# An antibody Fv against a YqcC family protein

The target is a YqcC family protein from the Alteromonas/Salinimonas group.

Target sequence: MIDASTLADQLDAIERYLKTHQLWSTDTPEPAALASTKPFAVDTLTFEQWLQFLFLPKARQYALQHGCLPPGMSIAPMAKEVYQHQHSELIHKLLVLDHYSAREVTDD

Starting Fv, with VH and VL each numbered sequentially: VH: EVQLQQSGGELAKPGASVKMSCKSSGYTFTKRHMHWAKQAAGAGLEWIGYIDPEIDYTAYNAAFKGKATLAADKSSSTAYMAAAALTSEDSAVYYCARLRRTALDYWGQGTTLTVSS VL: DVLMTQAPLTLPVSLGDQASISCRSSQAVDFQGWVDLLEWYLQKPGQSPALLIYKASDRYSGVPDRFSGSGSGTDFTLKISRVEAEDLGVYYCFQNLELPPTFGGGTKLEIK

Folding the sequences together gives this model.
Amino acid sequence: MIDASTLADQLDAIERYLKTHQLWSTDTPEPAALASTKPFAVDTLTFEQWLQFLFLPKARQYALQHGCLPPGMSIAPMAKEVYQHQHSELIHKLLVLDHYSAREVTDD
Amino acid sequence: EVQLQQSGGELAKPGASVKMSCKSSGYTFTKRHMHWAKQAAGAGLEWIGYIDPEIDYTAYNAAFKGKATLAADKSSSTAYMAAAALTSEDSAVYYCARLRRTALDYWGQGTTLTVSS
Amino acid sequence: DVLMTQAPLTLPVSLGDQASISCRSSQAVDFQGWVDLLEWYLQKPGQSPALLIYKASDRYSGVPDRFSGSGSGTDFTLKISRVEAEDLGVYYCFQNLELPPTFGGGTKLEIK
């Protein structure tokens, strides 16, 4: 039910948060690290690197291609595990994405 | 109920152009992408491209770039596919199909294009 | 492009038999492990394709429960527990994660 421009705004807000809170990297990880098959690339990337280099680019492409977020996303629980009492605004933004991912698409 | 009604069959000469339509009803046209696929006689399905009618964004299979052009008319809830520089290899049935979230849940009945020699 | 390989190309059956159709992709078609963007379509003789299964295993509304989809990543299966005459036709798998989206070559389910 969320349109593509609203999804783009939500993804942009996450990127802006990462950039303004010292979570955005200037160095690109090695290709092998980006090719991880583990959930959240937990074996090769920090959580914020996974957001920056894997999740955000893939989510933007998916939203453009489908007009929605992929169903079944569950990012906020990992964010809570990683950040605990820090970055509550980021955790909330990710929870909003998980919520949009869980919404049913209707014909109206 | 959701319906996709495609335009009637076409007979064309080599080198000509054709424009076929896919009129939708039963849902908000601009809130779903429209995909197009080709099926030559006795062959499988080949993906052509899609249009997001909300923003007029299109993407194409490289095999159909320069061949096919997708468009949408919001006022009539109609998607269009045009094909140019026709050859006998363009003879096929062409389908429109609505994308709902992850799947093409409604398909038009198909438009048969026959390109004669 | 993601190549979708179906097997068998032709599957002759008797009515009431179980049928199993394979679809393999040349690369994974899941979004970060949460969902597989893999669908199954049936094209009955003389008809348009119709959606049977999406997200690899979810039956579309109105599809009988004798149809089941399974698999993940690159290896997917469609099963029909008891084939009926209305099930005859060509089955296509389809991935819509990577551009361009791609169909499998089809599996024709026909009577022996």

All structures and effects here come from computer predictions, compared design by design, and none is measured.

## The VH loops and the target surface from Leu64 onward

The first design, VH Arg101Pro + VH Thr102Tyr, alters CDR-H3. The arginine lies against target Cys68, Pro71 and Val105 and hydrogen-bonds to the backbone of target Leu69, Ser101 and Arg103, while the threonine touches target Pro71. With these changes, the predicted hold on the target loosens greatly, so the starting Fv remains the reference, the best design so far. Both new rings find contacts, but the arginine's hydrogen bonds vanish. Proline has no donor to replace them, a plausible cause, although the tyrosine may contribute.

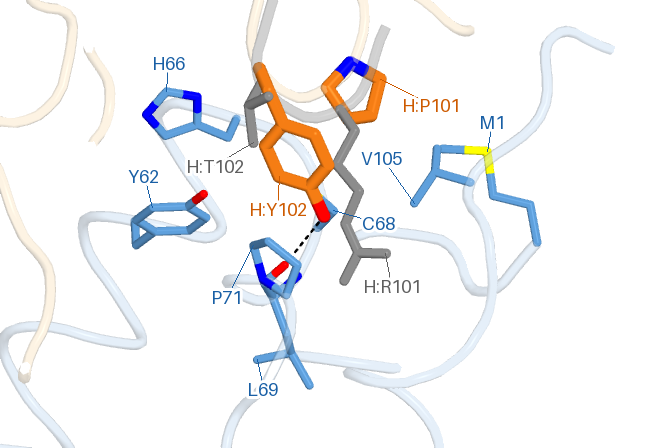
VH Arg101Pro + VH Thr102Tyr near target Cys68, Pro71 and Val105, with old side chains gray, new ones orange and target residues blue. Here and below, any dashes link polar atoms that lie close in one sampled model; the discussion ignores those that don't recur across predictions.

VH Tyr57Val + VL Glu98Asn replaces a tyrosine resting on target Leu64 and a glutamate that only grazes target Gln65. The predicted outcome is a large loss of engagement. The asparagine is just as peripheral, and the valine makes no lasting contact. Losing the ring's reach to the leucine is the likelier explanation, but the changes are not separated.

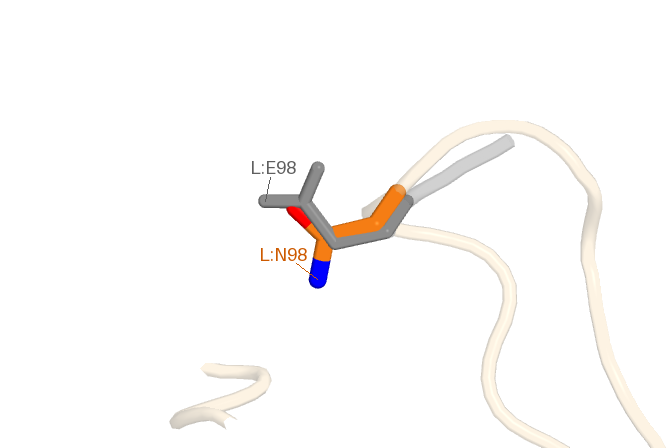
VL Glu98Asn, with no target residue near enough to draw.

VH His33Phe changes a CDR-H1 residue that hydrogen-bonds to the backbone of target Gln65 and leans on target His66. This variant is predicted to engage the target much less strongly than the reference. The phenyl ring spreads across target Leu64 through Gly67 but cannot make the hydrogen bond, and VH Arg32 loses its bond to the backbone of target Thr106. Those losses may matter in this setting, though new salt bridges to target Asp108 blur the picture.

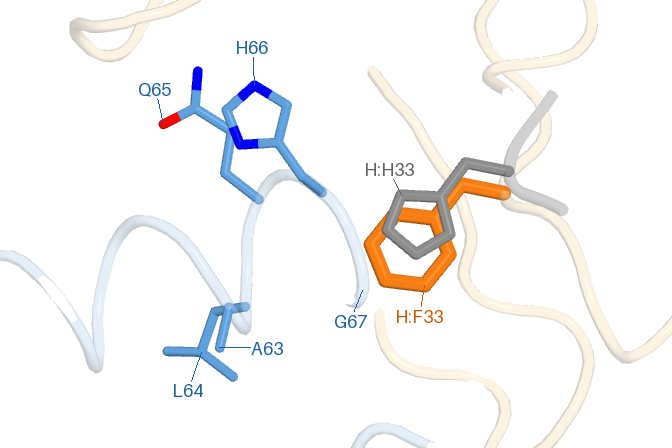
VH His33Phe beside target Leu64, Gln65, His66 and Gly67.

VH Tyr50Trp + VH Arg101Asn revisits the arginine and replaces a CDR-H2 tyrosine that touches target Gln65 and hydrogen-bonds to the backbone of target Leu64. Predicted affinity falls steeply. Tryptophan covers both target residues without making that bond, and asparagine, probably too short, has no steady partner. Either loss could be responsible.

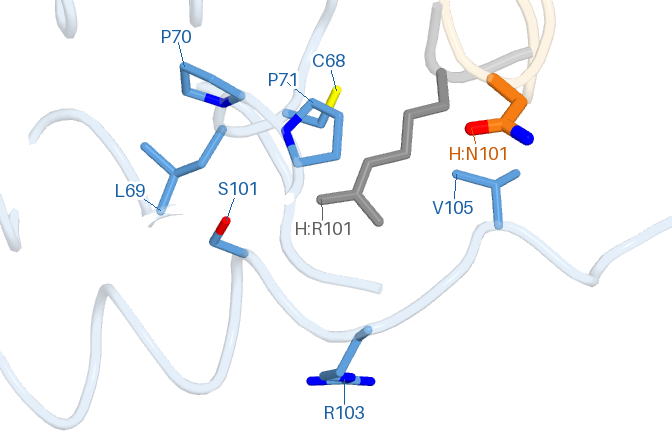
VH Arg101Asn with target Cys68, Pro71, Ser101, Arg103 and Val105.

## CDR-L1 and the surface around target Trp50

VL Trp34Phe changes a ring nestled among target Phe40, Trp50 and the stretch from Gly72 to Ile75. Its predicted effect is to strengthen binding, and this design becomes the reference. Phenylalanine keeps all the same partners, and nearby VL Gln32 now also reaches target Lys58. The smaller ring may fit this largely nonpolar pocket more comfortably, letting the loop settle.

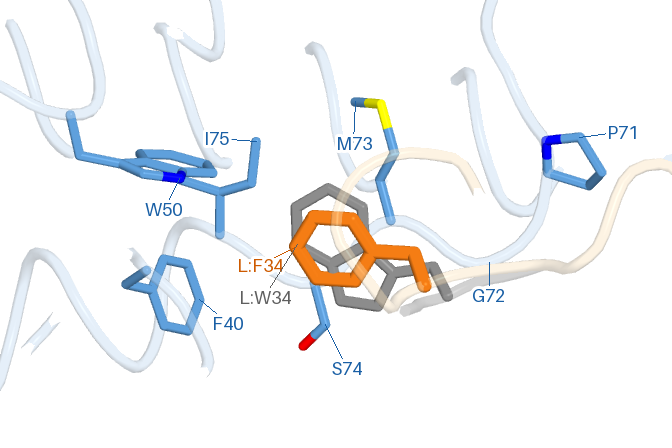
VL Trp34Phe among target Phe40, Trp50, Met73 and Ile75.

Next comes VH Thr28Arg + VL Phe31Ile. The threonine merely brushes target Asp107 and Asp108, whereas the phenylalanine sits against target Phe55, Lys58, Ala59, Tyr62 and Pro70. Once these changes are made, the predicted interaction is badly undermined. No reliable pose emerges, so the new contacts are unknown. I suspect isoleucine cannot fill the ring's broad site, but the arginine cannot be cleared of blame.

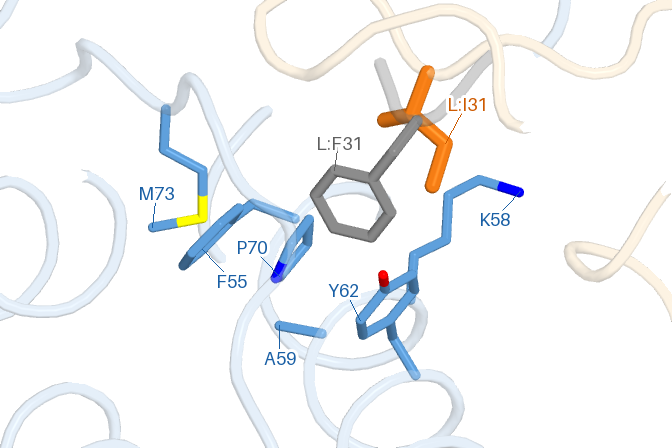
VL Phe31Ile, laid onto the earlier design's pose, near target Phe55, Lys58, Tyr62 and Pro70.

VL Phe34Leu returns to the ring lying between target Phe40, Trp50 and Gly72 to Ile75. With leucine here, the modelled grip slackens sharply. It still meets target Phe40, Trp50 and Ile75 but lets go of Gly72, Met73 and Ser74, and several VH contacts rearrange. Since both aromatic residues span the pocket, it seems to need a flat ring, with phenylalanine the better size.

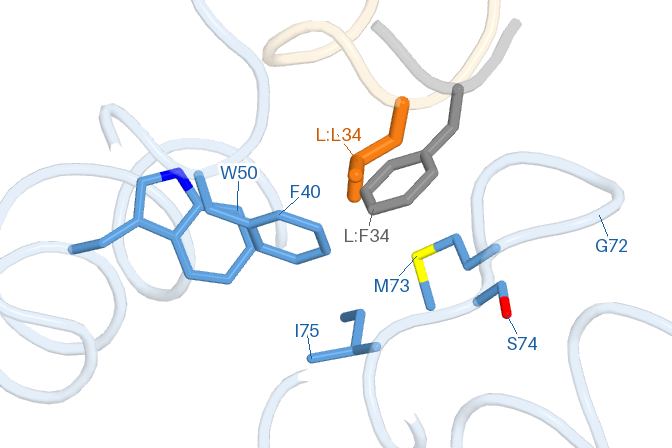
VL Phe34Leu with target Phe40, Trp50 and Gly72 through Ile75.

## CDR-L3 and target Gln65

VL Leu97Lys alters a residue whose backbone hydrogen-bonds to target Gln65. The computed result is a loss of engagement. Lysine only skims target Gln61 and Gln65, and the bond disappears. Because that bond belongs to the main chain, the new side chain presumably acts by shifting the loop.

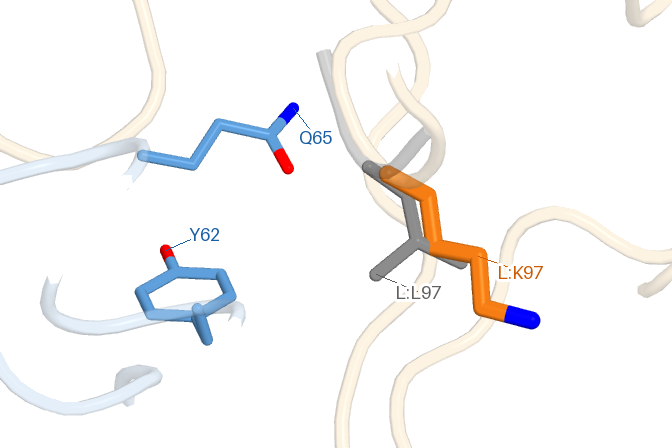
VL Leu97Lys near target Tyr62 and Gln65.

VL Leu99Phe enlarges a side chain that rests on target Gln65. The variant is predicted to engage about as strongly as the reference and is not kept. The ring touches the same glutamine and nothing more, so the extra bulk apparently has little to gain.

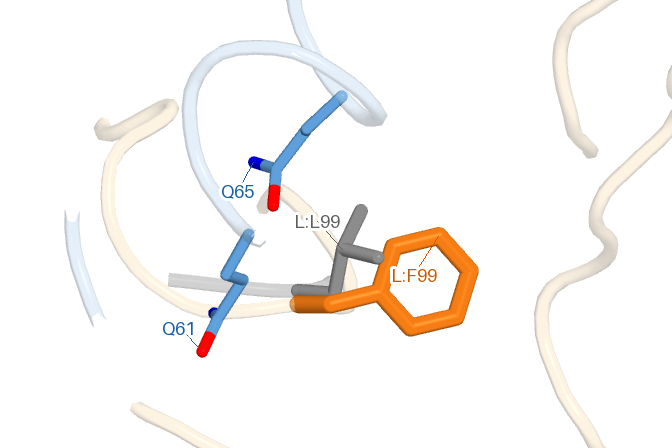
VL Leu99Phe near target Gln61 and Gln65.

## CDR-H1, CDR-L1 and the two ends of the site

VH His33Phe + VL Gln32Leu is made on the reference carrying VL Phe34. The histidine again contacts target Gln65 and His66, while the VL glutamine hydrogen-bonds to target Trp50 and lies against it and Lys58. Predicted affinity rises, and both changes are carried into a new reference. The phenylalanine covers target Gln65, His66 and Gly67. The leucine gives up the hydrogen bond but adds target Leu54 and Phe55, a greasy helical patch that should suit it.

It is tempting to credit the leucine, since VH His33Phe alone fared so poorly. However, the leucine is never tried by itself, and the background at VL 34 now differs too. The contacts do not settle why VH Phe33 is acceptable here.

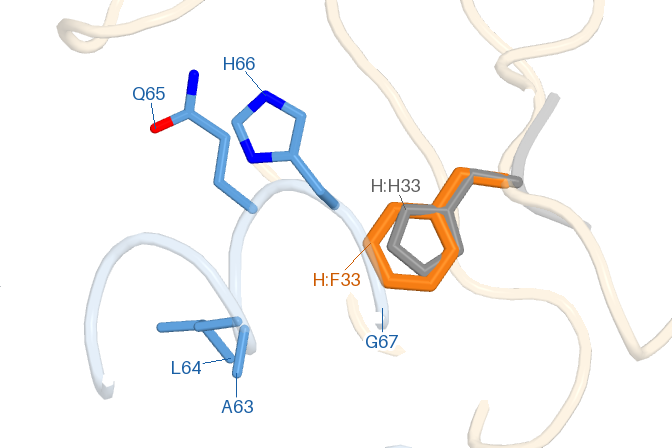
VH His33Phe against target Gln65, His66 and Gly67.

VH Tyr27His changes a ring that lies against Asp107 in the target's tail. Predicted binding is left essentially as it is, and the reference stands. Histidine hardly reaches the aspartate, suggesting that this outlying contact contributes little.

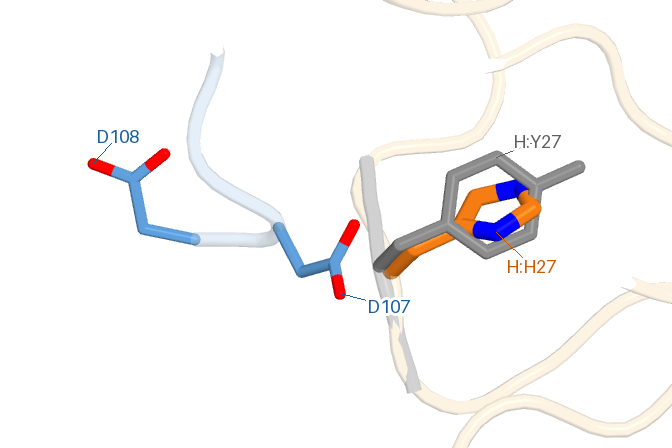
VH Tyr27His near target Asp107 and Asp108.

VH Gly26Asp adds a charge where glycine makes only a glancing contact with target Asp107. The modelled interaction is preserved at about the reference level, and the change is not retained. The new aspartate has no steady partner, so it probably neither helps nor feels much repulsion from the acidic tail.

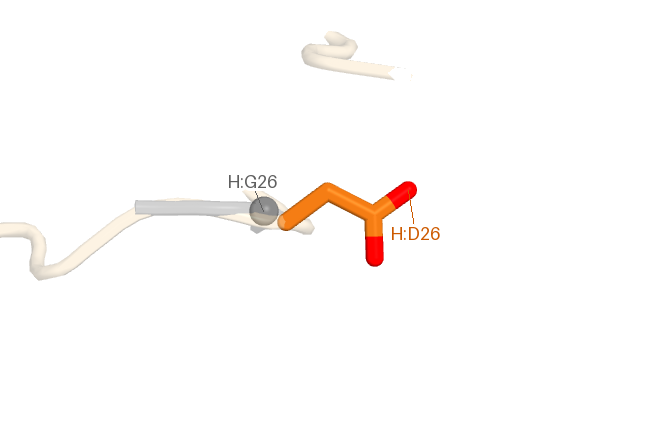
VH Gly26Asp, with no target residue within drawing range.

## Around target Leu64 to His66 and the neighboring loops

VH Tyr50Asp + VL Leu97Lys replaces the tyrosine bonded to the backbone of target Leu64 and the leucine whose backbone bonds to target Gln65. With this pair, the predicted hold loosens severely. Both new residues scarcely meet the glutamine and both bonds go, as do the contacts of VH Tyr57 with target Leu64 and VL Phe31 with target Phe55. The lysine was unfavorable alone in an earlier background. Aspartate, short and unable to donate to a backbone carbonyl, probably adds to the damage.

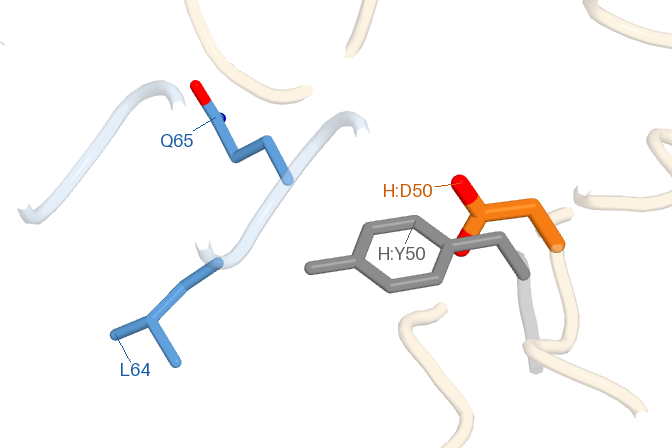
VH Tyr50Asp near target Leu64 and Gln65.

VH Phe33Tyr adds a hydroxyl to the ring covering target Gln65, His66 and Gly67. The predicted outcome is no appreciable change, so phenylalanine stays. Tyrosine extends the packing to target Leu64 and hydrogen-bonds to the backbone of target Leu64 and Gly67. These bonds may only repay the cost of stripping water from the polar groups.

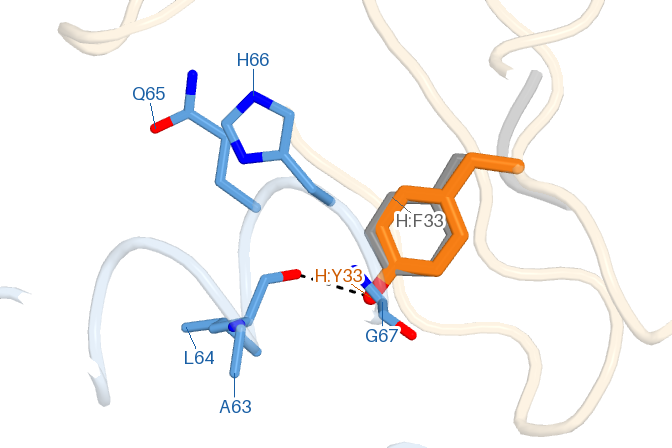
VH Phe33Tyr beside target Leu64 through Gly67.

VH Arg101Met replaces the arginine, which in the current reference touches target Pro71 and Val105 without its original hydrogen bonds. The variant is expected to engage less strongly than the reference. Methionine meets only target Glu104, and VL Leu97 loses its bond to target Gln65. Together with the proline and asparagine designs, this suggests that the site prefers arginine's combination of length and positive charge.

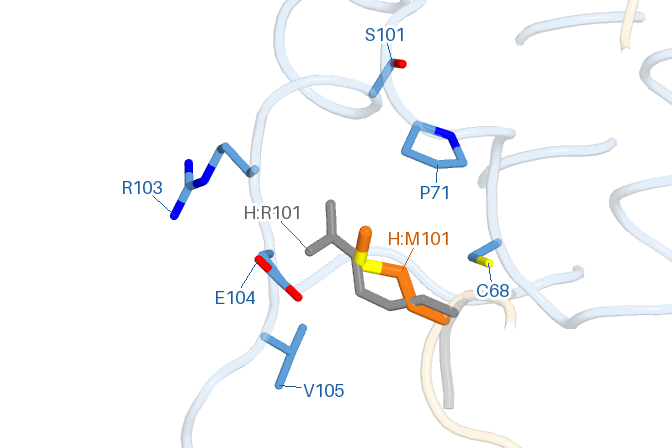
VH Arg101Met with target Pro71, Glu104 and Val105.

VH Leu99Asp changes the CDR-H3 leucine pressed against target His66. Predicted affinity drops far below that of the reference. Aspartate makes no stable contact, and VL Asn96 loses a hydrogen bond to the same histidine. Putting a charge in place of this nonpolar cover probably unsettles a spot where both chains meet the target.

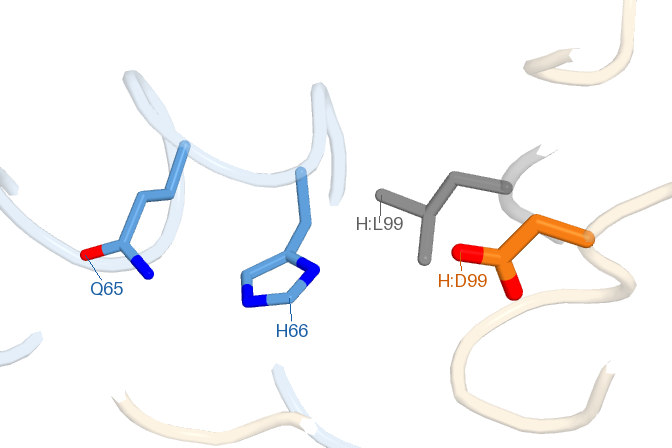
VH Leu99Asp near target Gln65 and His66.

## What the target asks of a binder

The best design carries VH His33Phe + VL Gln32Leu + VL Trp34Phe and is predicted, with a confidently modelled interface, to bind far better than the starting Fv.

Its sequence: VH: EVQLQQSGGELAKPGASVKMSCKSSGYTFTKRFMHWAKQAAGAGLEWIGYIDPEIDYTAYNAAFKGKATLAADKSSSTAYMAAAALTSEDSAVYYCARLRRTALDYWGQGTTLTVSS VL: DVLMTQAPLTLPVSLGDQASISCRSSQAVDFLGFVDLLEWYLQKPGQSPALLIYKASDRYSGVPDRFSGSGSGTDFTLKISRVEAEDLGVYYCFQNLELPPTFGGGTKLEIK

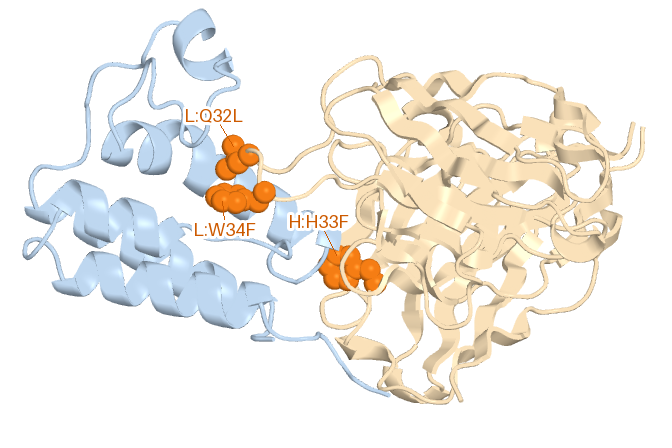
The whole final complex, with the target pale blue, the binder pale orange and side chains that differ from the start as orange spheres.

The predictions favor a nonpolar CDR-L1. VL 34 does best with phenylalanine in the pocket by target Phe40 and Trp50, where tryptophan is poorer and leucine seems too small. VL Leu32 against target Trp50, Leu54 and Phe55 and VL Phe31 against target Phe55 and Tyr62 complete this face, though both are judged only from paired changes.

Around target Leu64 to His66, the predictions favor nonpolar cover with well-placed hydrogen bonds. That means keeping VH Leu99, VL Leu97 and probably VH Tyr50 and VH Tyr57, with VL Asn96 bonding to target Gln65 and His66. VH 33 accepts phenylalanine or tyrosine once both CDR-L1 changes are present. Toward the target's tail, arginine is preferred at VH 101, alongside salt bridges from VH Arg98 to target Asp107 and VH Arg100 to target Glu104.

VH 26, VH 27 and VL 99 tolerate the changes tried but offer no predicted gain. The models argue against placing new charges beside target Gln65 and His66, trading well-seated rings for smaller aliphatic side chains, and assuming that a change behaves alike in every background.